The starting design was a 125-residue nanobody modelled against a bacterial URI domain-containing putative endonuclease.

Target: MPENSFPWFVYILRCKDNSLYTGITTNPDQRLLEHNHSTKGAKYTRGRRPVYLVYIEQQDSRSLASSREYAIKRLNRTDKEALIRDFEFSKI

Starting nanobody: QVQLQESGGGLVQPGGSLRLSCAASGFTISDDSMSWVRQAPGEGREWVSYILRILDLTYYADSVKGRFTIARDNVKNTLYLLMDSLKSDDTAVYYCARHRTSLESDYDSPANVVWGQGTQVTVSS

A model of the two together, with the target as the first chain:
Amino acid sequence: MPENSFPWFVYILRCKDNSLYTGITTNPDQRLLEHNHSTKGAKYTRGRRPVYLVYIEQQDSRSLASSREYAIKRLNRTDKEALIRDFEFSKI
Amino acid sequence: QVQLQESGGGLVQPGGSLRLSCAASGFTISDDSMSWVRQAPGEGREWVSYILRILDLTYYADSVKGRFTIARDNVKNTLYLLMDSLKSDDTAVYYCARHRTSLESDYDSPANVVWGQGTQVTVSS
């Protein structure tokens, strides 16, 4: 029963120090749990807990999600904040 | 004991509608992300829809977008897939899936996915 049949998500976390972390996952709930409560999270976020999900989007494959993750990581802070802000408005 | 039981499948004509149900027991359906996956004869499994625990955000495969709606009823502890404008290509066994969380496993672990038994949907003229 391959988990790889599921979508990949690209996400942004906001850390306690207001820094931003970008990652990919097939299970956003589990990944957020790992970032906040497990050694399986990223080193960056472990030192900056708690972290909060502030952006998420769907991608059809791991390869597409990785490319999108890279593109987001290259954005300057102003553009990352714009992405986050647009996401928040789309939920209101 | 965690169990998922799908129902509501059947035979429908093209353009018709069905509502699939996935009754959950052994956990609270709002505590985890849930999804629908289908498998046509002789093909691999294809995800159909995903609902996140976080904010109940919903996602759909391109092949069903605009025609299918995922929803959950926390009172009945049941996940739904509302299917409209059905096409012959929608013929498949439909499974619901639970994406559980665990501090003891990785996010991509197959052990985090709990599957139902499936319900057959047949779209035929």
């Amino acid at each position: 029963m391959p988990e790889n049949s599921f979508p990949w998500f690209v996400y942004i976390l906001r850390c306690k120090d207001n820094s931003l972390y970008t990652g990919i996952t097939t299970n956003p709930d589990q990944r957020l749990l790992e970032h906040n409560h497990s050694t399986k999270g990223a080193k960056y976020t472990r030192g900056r807990r708690p972290v909060y999900l502030v952006y998420i989007e769907q991608q059809d494959s791991r390869s597409l999600a990785s490319s999108r993750e890279y593109a987001i990581k290259r954005l300057n802070r102003t553009d990352k904040e714009a992405l986050i802000r647009d996401f928040e408005f789309s939920k209101i | 004991q965690v169990q998922l039981q799908e129902s509501g499948g059947g035979l429908v004509q093209p353009g018709g509608s069905l509502r699939l149900s996935c009754a959950a027991s052994g956990f609270t359906i709002s505590d985890d992300s849930m999804s629908w996956v289908r498998q046509a004869p002789g093909e691999g499994r294809e995800w159909v829809s995903y609902i996140l625990r976080i904010l109940d955000l919903t996602y759909y495969a391109d092949s069903v977008k605009g025609r299918f709606t995922i929803a959950r009823d926390n009172v009945k502890n049941t996940l739904y897939l509302l299917m409209d404008s059905l096409k012959s290509d929608d013929t498949a066994v439909y499974y619901c899936a639970r994406h559980r969380t665990s501090l003891e496993s990785d996010y991509d672990s197959p052990a985090n996915v709990v599957w139902g038994q499936g319900t057959q949907v047949t779209v035929s003229s």

Its framework gathered around target F6, CDR2 lay across target F9, P28 and D29, and CDR3 followed the target helix from D29 to H37. Numbering is sequential along each chain, with no antibody scheme, and all substitutions are the binder's. Every structure and effect here was computed, not measured. Each candidate was built on and compared with the template, the best design so far.

The first candidate combined D106R and Y107R in CDR3. D106 had formed a salt bridge with target K40 while sitting near target E34, and Y107 had touched target T25, Q30, R31 and E34. Per the model, the pair probably did not alter affinity, so the template stayed. R106 found no steady partner, and R107 lay against the like-charged target R31. The original side chains apparently offered little net benefit.

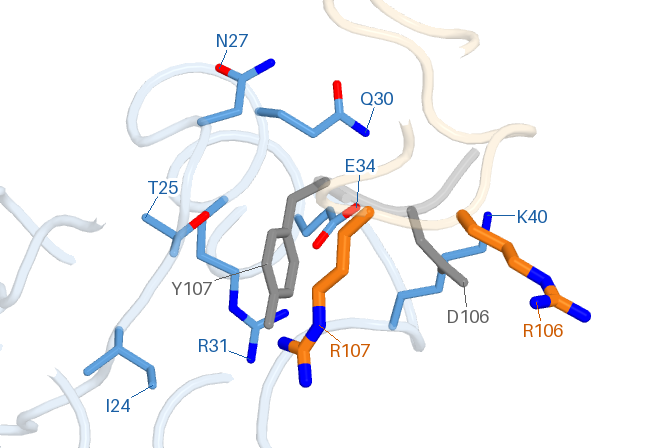
D106R and Y107R near target R31, E34 and K40, with old side chains gray, new ones orange and target residues blue. The close-ups each come from a single predicted structure, whose polar contacts are dashed; only those that persist from model to model count as bonds in the text.

Next came L55D, replacing a CDR2 leucine that rested on target K91, with Y107S, replacing that same tyrosine. The model estimated that they boosted binding, and this became the template. D55 formed a salt bridge with target K91, S107 kept a backbone hydrogen bond to target E34, and binder D108 gained a hydrogen bond to target T26. Either the charge pairing or the reduced bulk could have helped.

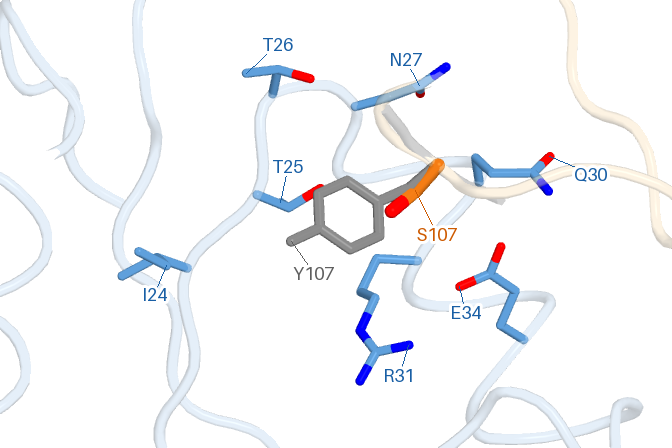
Y107S beside target T26, Q30 and E34.

Consider I54Q with Y59L in CDR2, where I54 had touched target L53 and Y59 had covered target F9 and Q58. Relative to the template, predicted affinity was lowered. Q54 still reached target L53, but L59 lost target Q58, and the salt bridge from binder D55 disappeared. Added polarity at 54 or the missing ring at 59 may have suited this largely hydrophobic surface poorly.

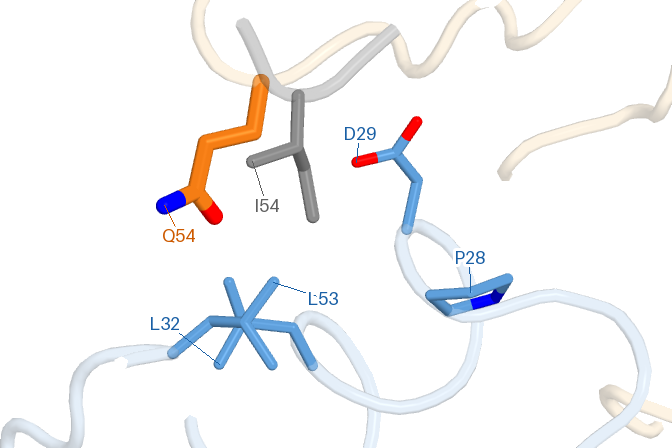
I54Q among target D29, L32 and L53.

S33G removed a CDR1 hydroxyl that had hydrogen-bonded to target D29: a better predicted binder, and the new template. G33 bonded to that aspartate through its backbone, and binder I54 gained contact with target L32. Dropping the side chain plausibly let the loops settle against the helix.

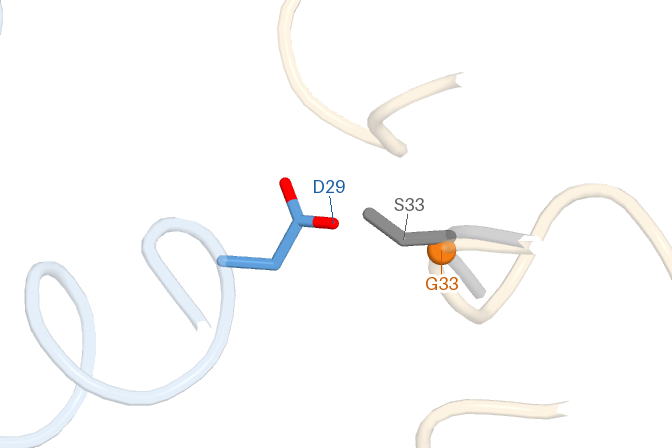
S33G next to target D29.

L57F and Y59K changed two CDR2 residues, the leucine lying on target F87 and K91, the tyrosine on target F9 and Q58. Per the model, they probably lowered affinity. F57 traded target K91 for L53, while K59 kept the tyrosine's partners and added target I56. The contacts did not clearly explain the loss, though placing a charge among hydrophobic residues can be costly.

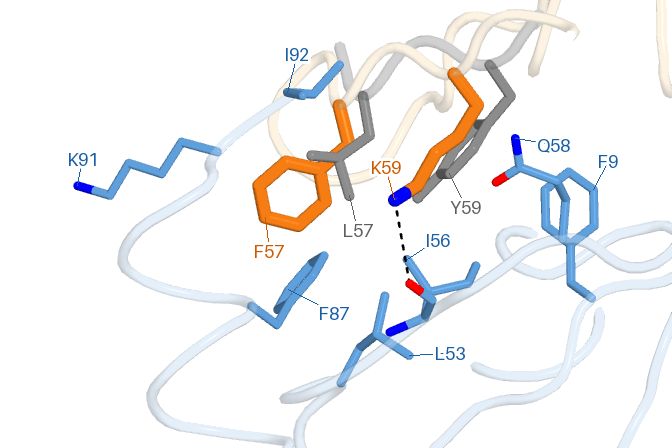
L57F and Y59K with target F9, L53, I56, Q58 and F87.

G33K put a long, charged side chain where glycine's backbone had bonded to target D29. The model estimated that it greatly diminished binding. Instead of pairing with the aspartate, K33 met target T26 and N27, and binder I54 lost target L32. There was probably too little room for lysine, however attractive the charge.

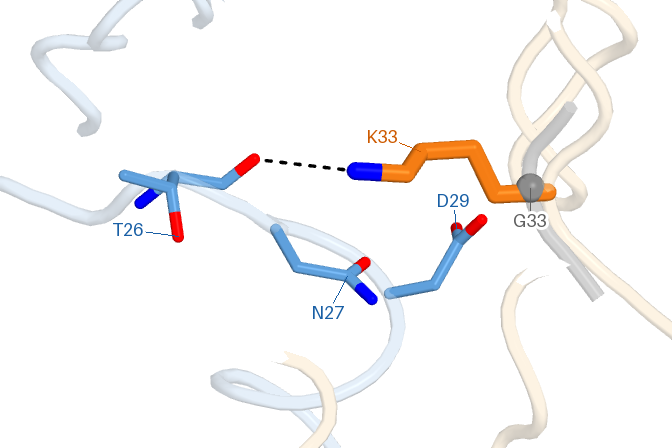
G33K beside target T26, N27 and D29.

Take D55A, Y59F and D108N together. D55 had paired with target K91, Y59 had rested on target F9 and Q58, and D108 in CDR3 had contacted target W8, T25 and T26. Predicted affinity was raised, and all three entered the template. A55 had no steady contact, N108 kept a hydrogen bond to target T26, and F59 added target I56. The salt bridge seemed dispensable, although this candidate alone could not assign credit.

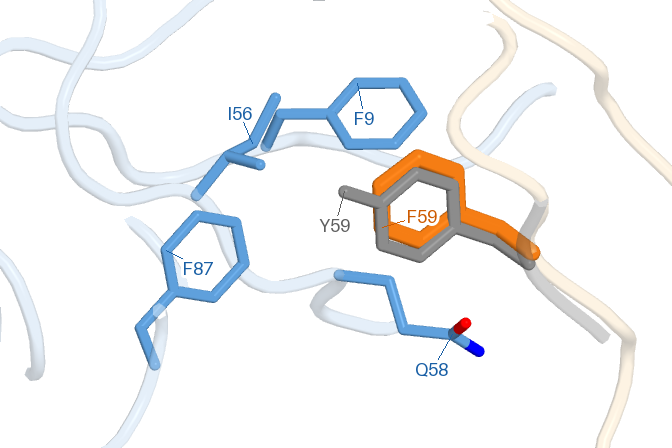
Y59F against target F9, I56 and Q58.

F59Y and N108D reversed two of those changes, alongside T101V in CDR3. F59 had touched target F9, I56 and Q58, N108 target T26, and T101 target D29 and Q30. The prediction: a worse binder. Y59 lost target I56, D108 only grazed target T26, and V101 exchanged target Q30 for L33. Any of the three might have contributed.

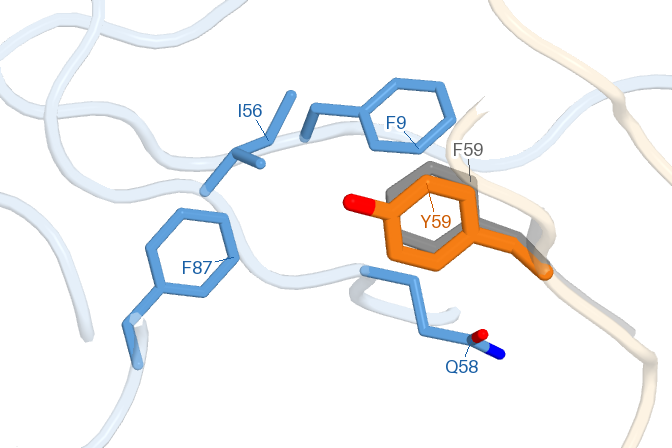
F59Y with target F9, I56, Q58 and F87.

R100Y and T101M altered CDR3 neighbours, of which R100 had brushed target N27 and Q30 and T101 had leaned on target D29 and Q30. Per the model, affinity probably stayed level, and neither was kept. Y100 remained peripheral, M101 added target L33, and binder N108 lost its bond to target T26. Extra bulk here seemed to buy little.

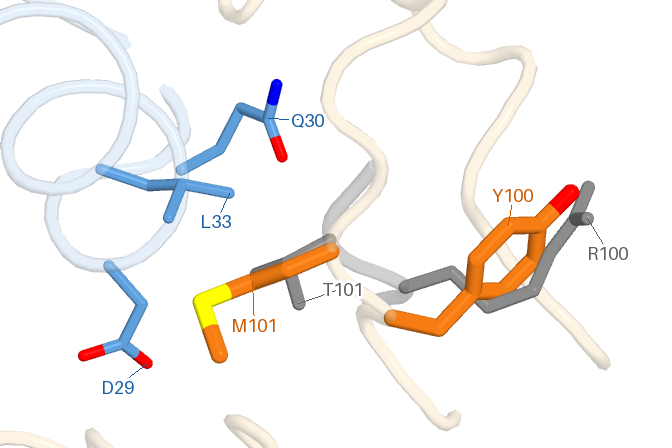
R100Y and T101M near target D29, Q30 and L33.

S102T and S105D replaced CDR3 serines that each made a backbone hydrogen bond to target Q30. The model estimated essentially no change in binding, so the template stood. T102 only skimmed target Q30, and D105 hardly reached target K40. New contacts elsewhere, including binder R45 and W115 on target M1, may have compensated.

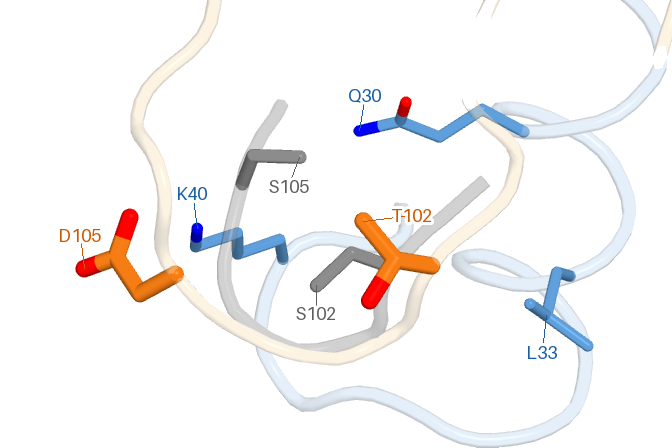
S102T and S105D near target Q30, L33 and K40.

Now consider F59Y and N108D with T101L, again changing the ring on target I56, the asparagine bonded to target T26 and the threonine on the target helix. Modelled affinity fell below the template's. L101 and D108 kept their predecessors' partners, whereas Y59 again lost target I56, which cast suspicion on the tyrosine.

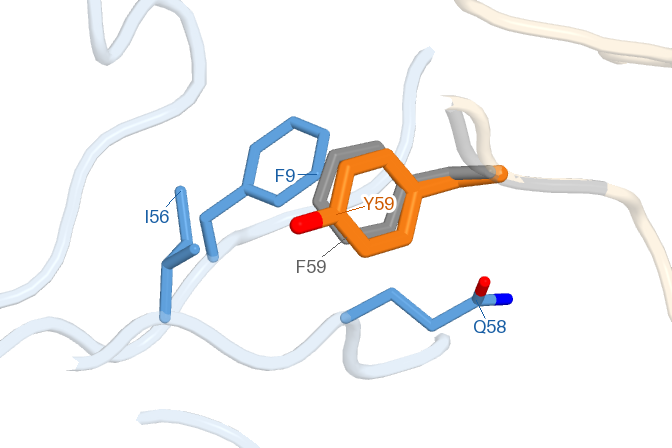
F59Y beside target F9, I56 and Q58.

T101A shortened the residue on target D29 and Q30, and D106E lengthened one that by now only grazed target Q30, E34 and K40: no predicted change in binding, and no new template. A101 kept both contacts, and E106 formed a salt bridge with target K40. Such bridges often barely repay the cost of shedding water, as may have happened here.

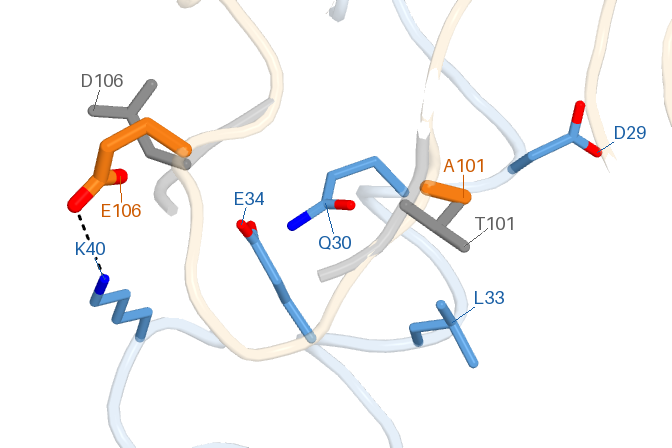
T101A and D106E with target D29, Q30, E34 and K40.

F59Y alone added a hydroxyl to the ring covering target F9, I56 and Q58. Per the model, it probably lowered affinity. Y59 lost only target I56. This isolated the preference for phenylalanine and suggested that a polar tip fitted badly on these strands. Since lysine had also reached target I56 in a losing candidate, the chemistry of the contact likely mattered too.

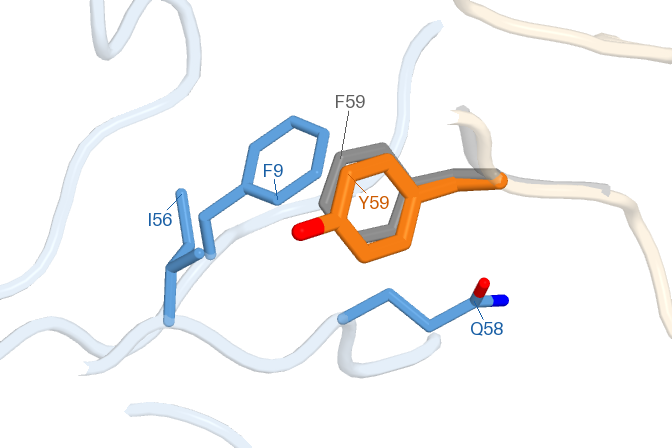
F59Y facing target F9, I56 and Q58.

T101V alone swapped a hydroxyl for a methyl beside target D29 and Q30. The model estimated that binding did not change, and threonine stayed. V101 touched target D29 and L33. The position appeared tolerant, making valine an unlikely cause of the earlier loss.

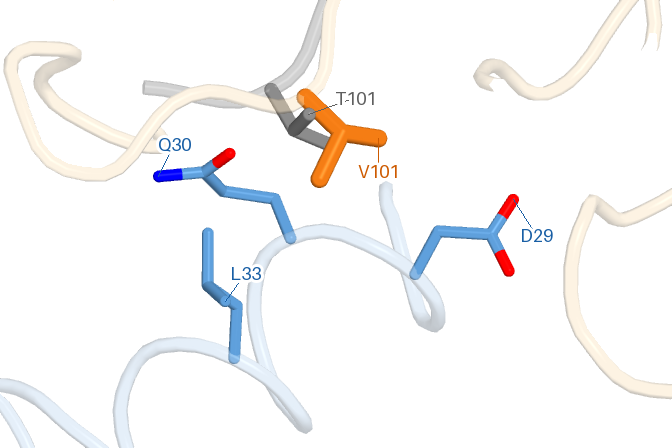
T101V beside target D29, Q30 and L33.

Take L103H with S107M in CDR3. L103 had lain on target L33 and H37, while S107 had hydrogen-bonded to target T25, T26 and E34. Expected affinity was neither raised nor lowered, and the template was retained. H103 had no steady partner, and M107 merely brushed target K40. The contacts did not explain why losing so much cost so little.

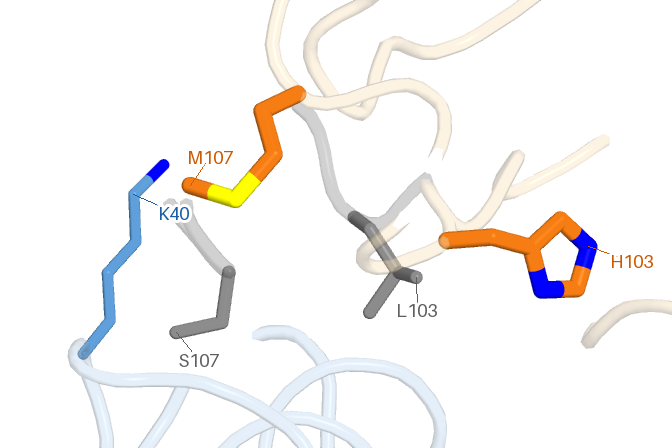
L103H and S107M with target K40, the old binder overlaid on the new pose.

G33A, L103E and N108D changed residues that had met target D29, target L33 and H37, and target T26, respectively. The computed result: a worse binder. A33 scarcely reached target D29, E103 kept only target L33, and D108 lost steady contact. Crowding at binder position 33 would fit the serine and lysine results, but alanine was not tested alone.

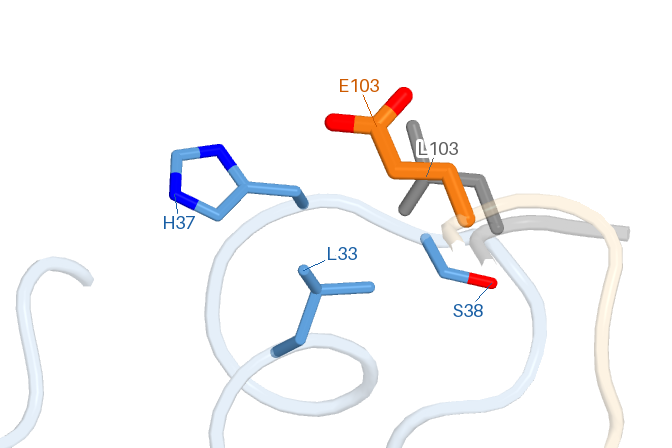
L103E near target L33, H37 and S38.

The best design overall carried S33G, L55A, Y59F, Y107S and D108N, and its predicted binding ranked far above the start's.

Final nanobody: QVQLQESGGGLVQPGGSLRLSCAASGFTISDDGMSWVRQAPGEGREWVSYILRIADLTFYADSVKGRFTIARDNVKNTLYLLMDSLKSDDTAVYYCARHRTSLESDSNSPANVVWGQGTQVTVSS

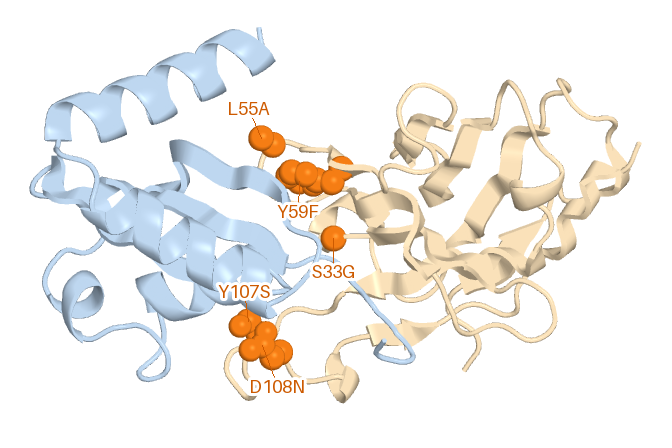
The final complex, with the target pale blue, the binder pale orange and side chains that differ from the start as orange spheres.

The predictions favored a binder that covered the target's hydrophobic patches and approached its helix closely. In the confidently modelled final interface, binder V37, W47, H99, V113 and W115 surrounded target F6, binder Y50 lay on target P7 and F9, and binder I54 and L57 supplied nonpolar contacts to target L32, L53 and F87. Backbone hydrogen bonds held target D29 and Q30.

The clearest preferences were glycine at binder position 33 and phenylalanine at 59, each supported by a single substitution. Small polar S107 and neutral N108 suited the target loop around T26, though both arrived with other changes, and binder positions 100 to 106 were mostly forgiving. The things to avoid were bulk at 33, a polar group at 59, and reliance on salt bridges to target K40 or K91, which brought no consistent predicted gain.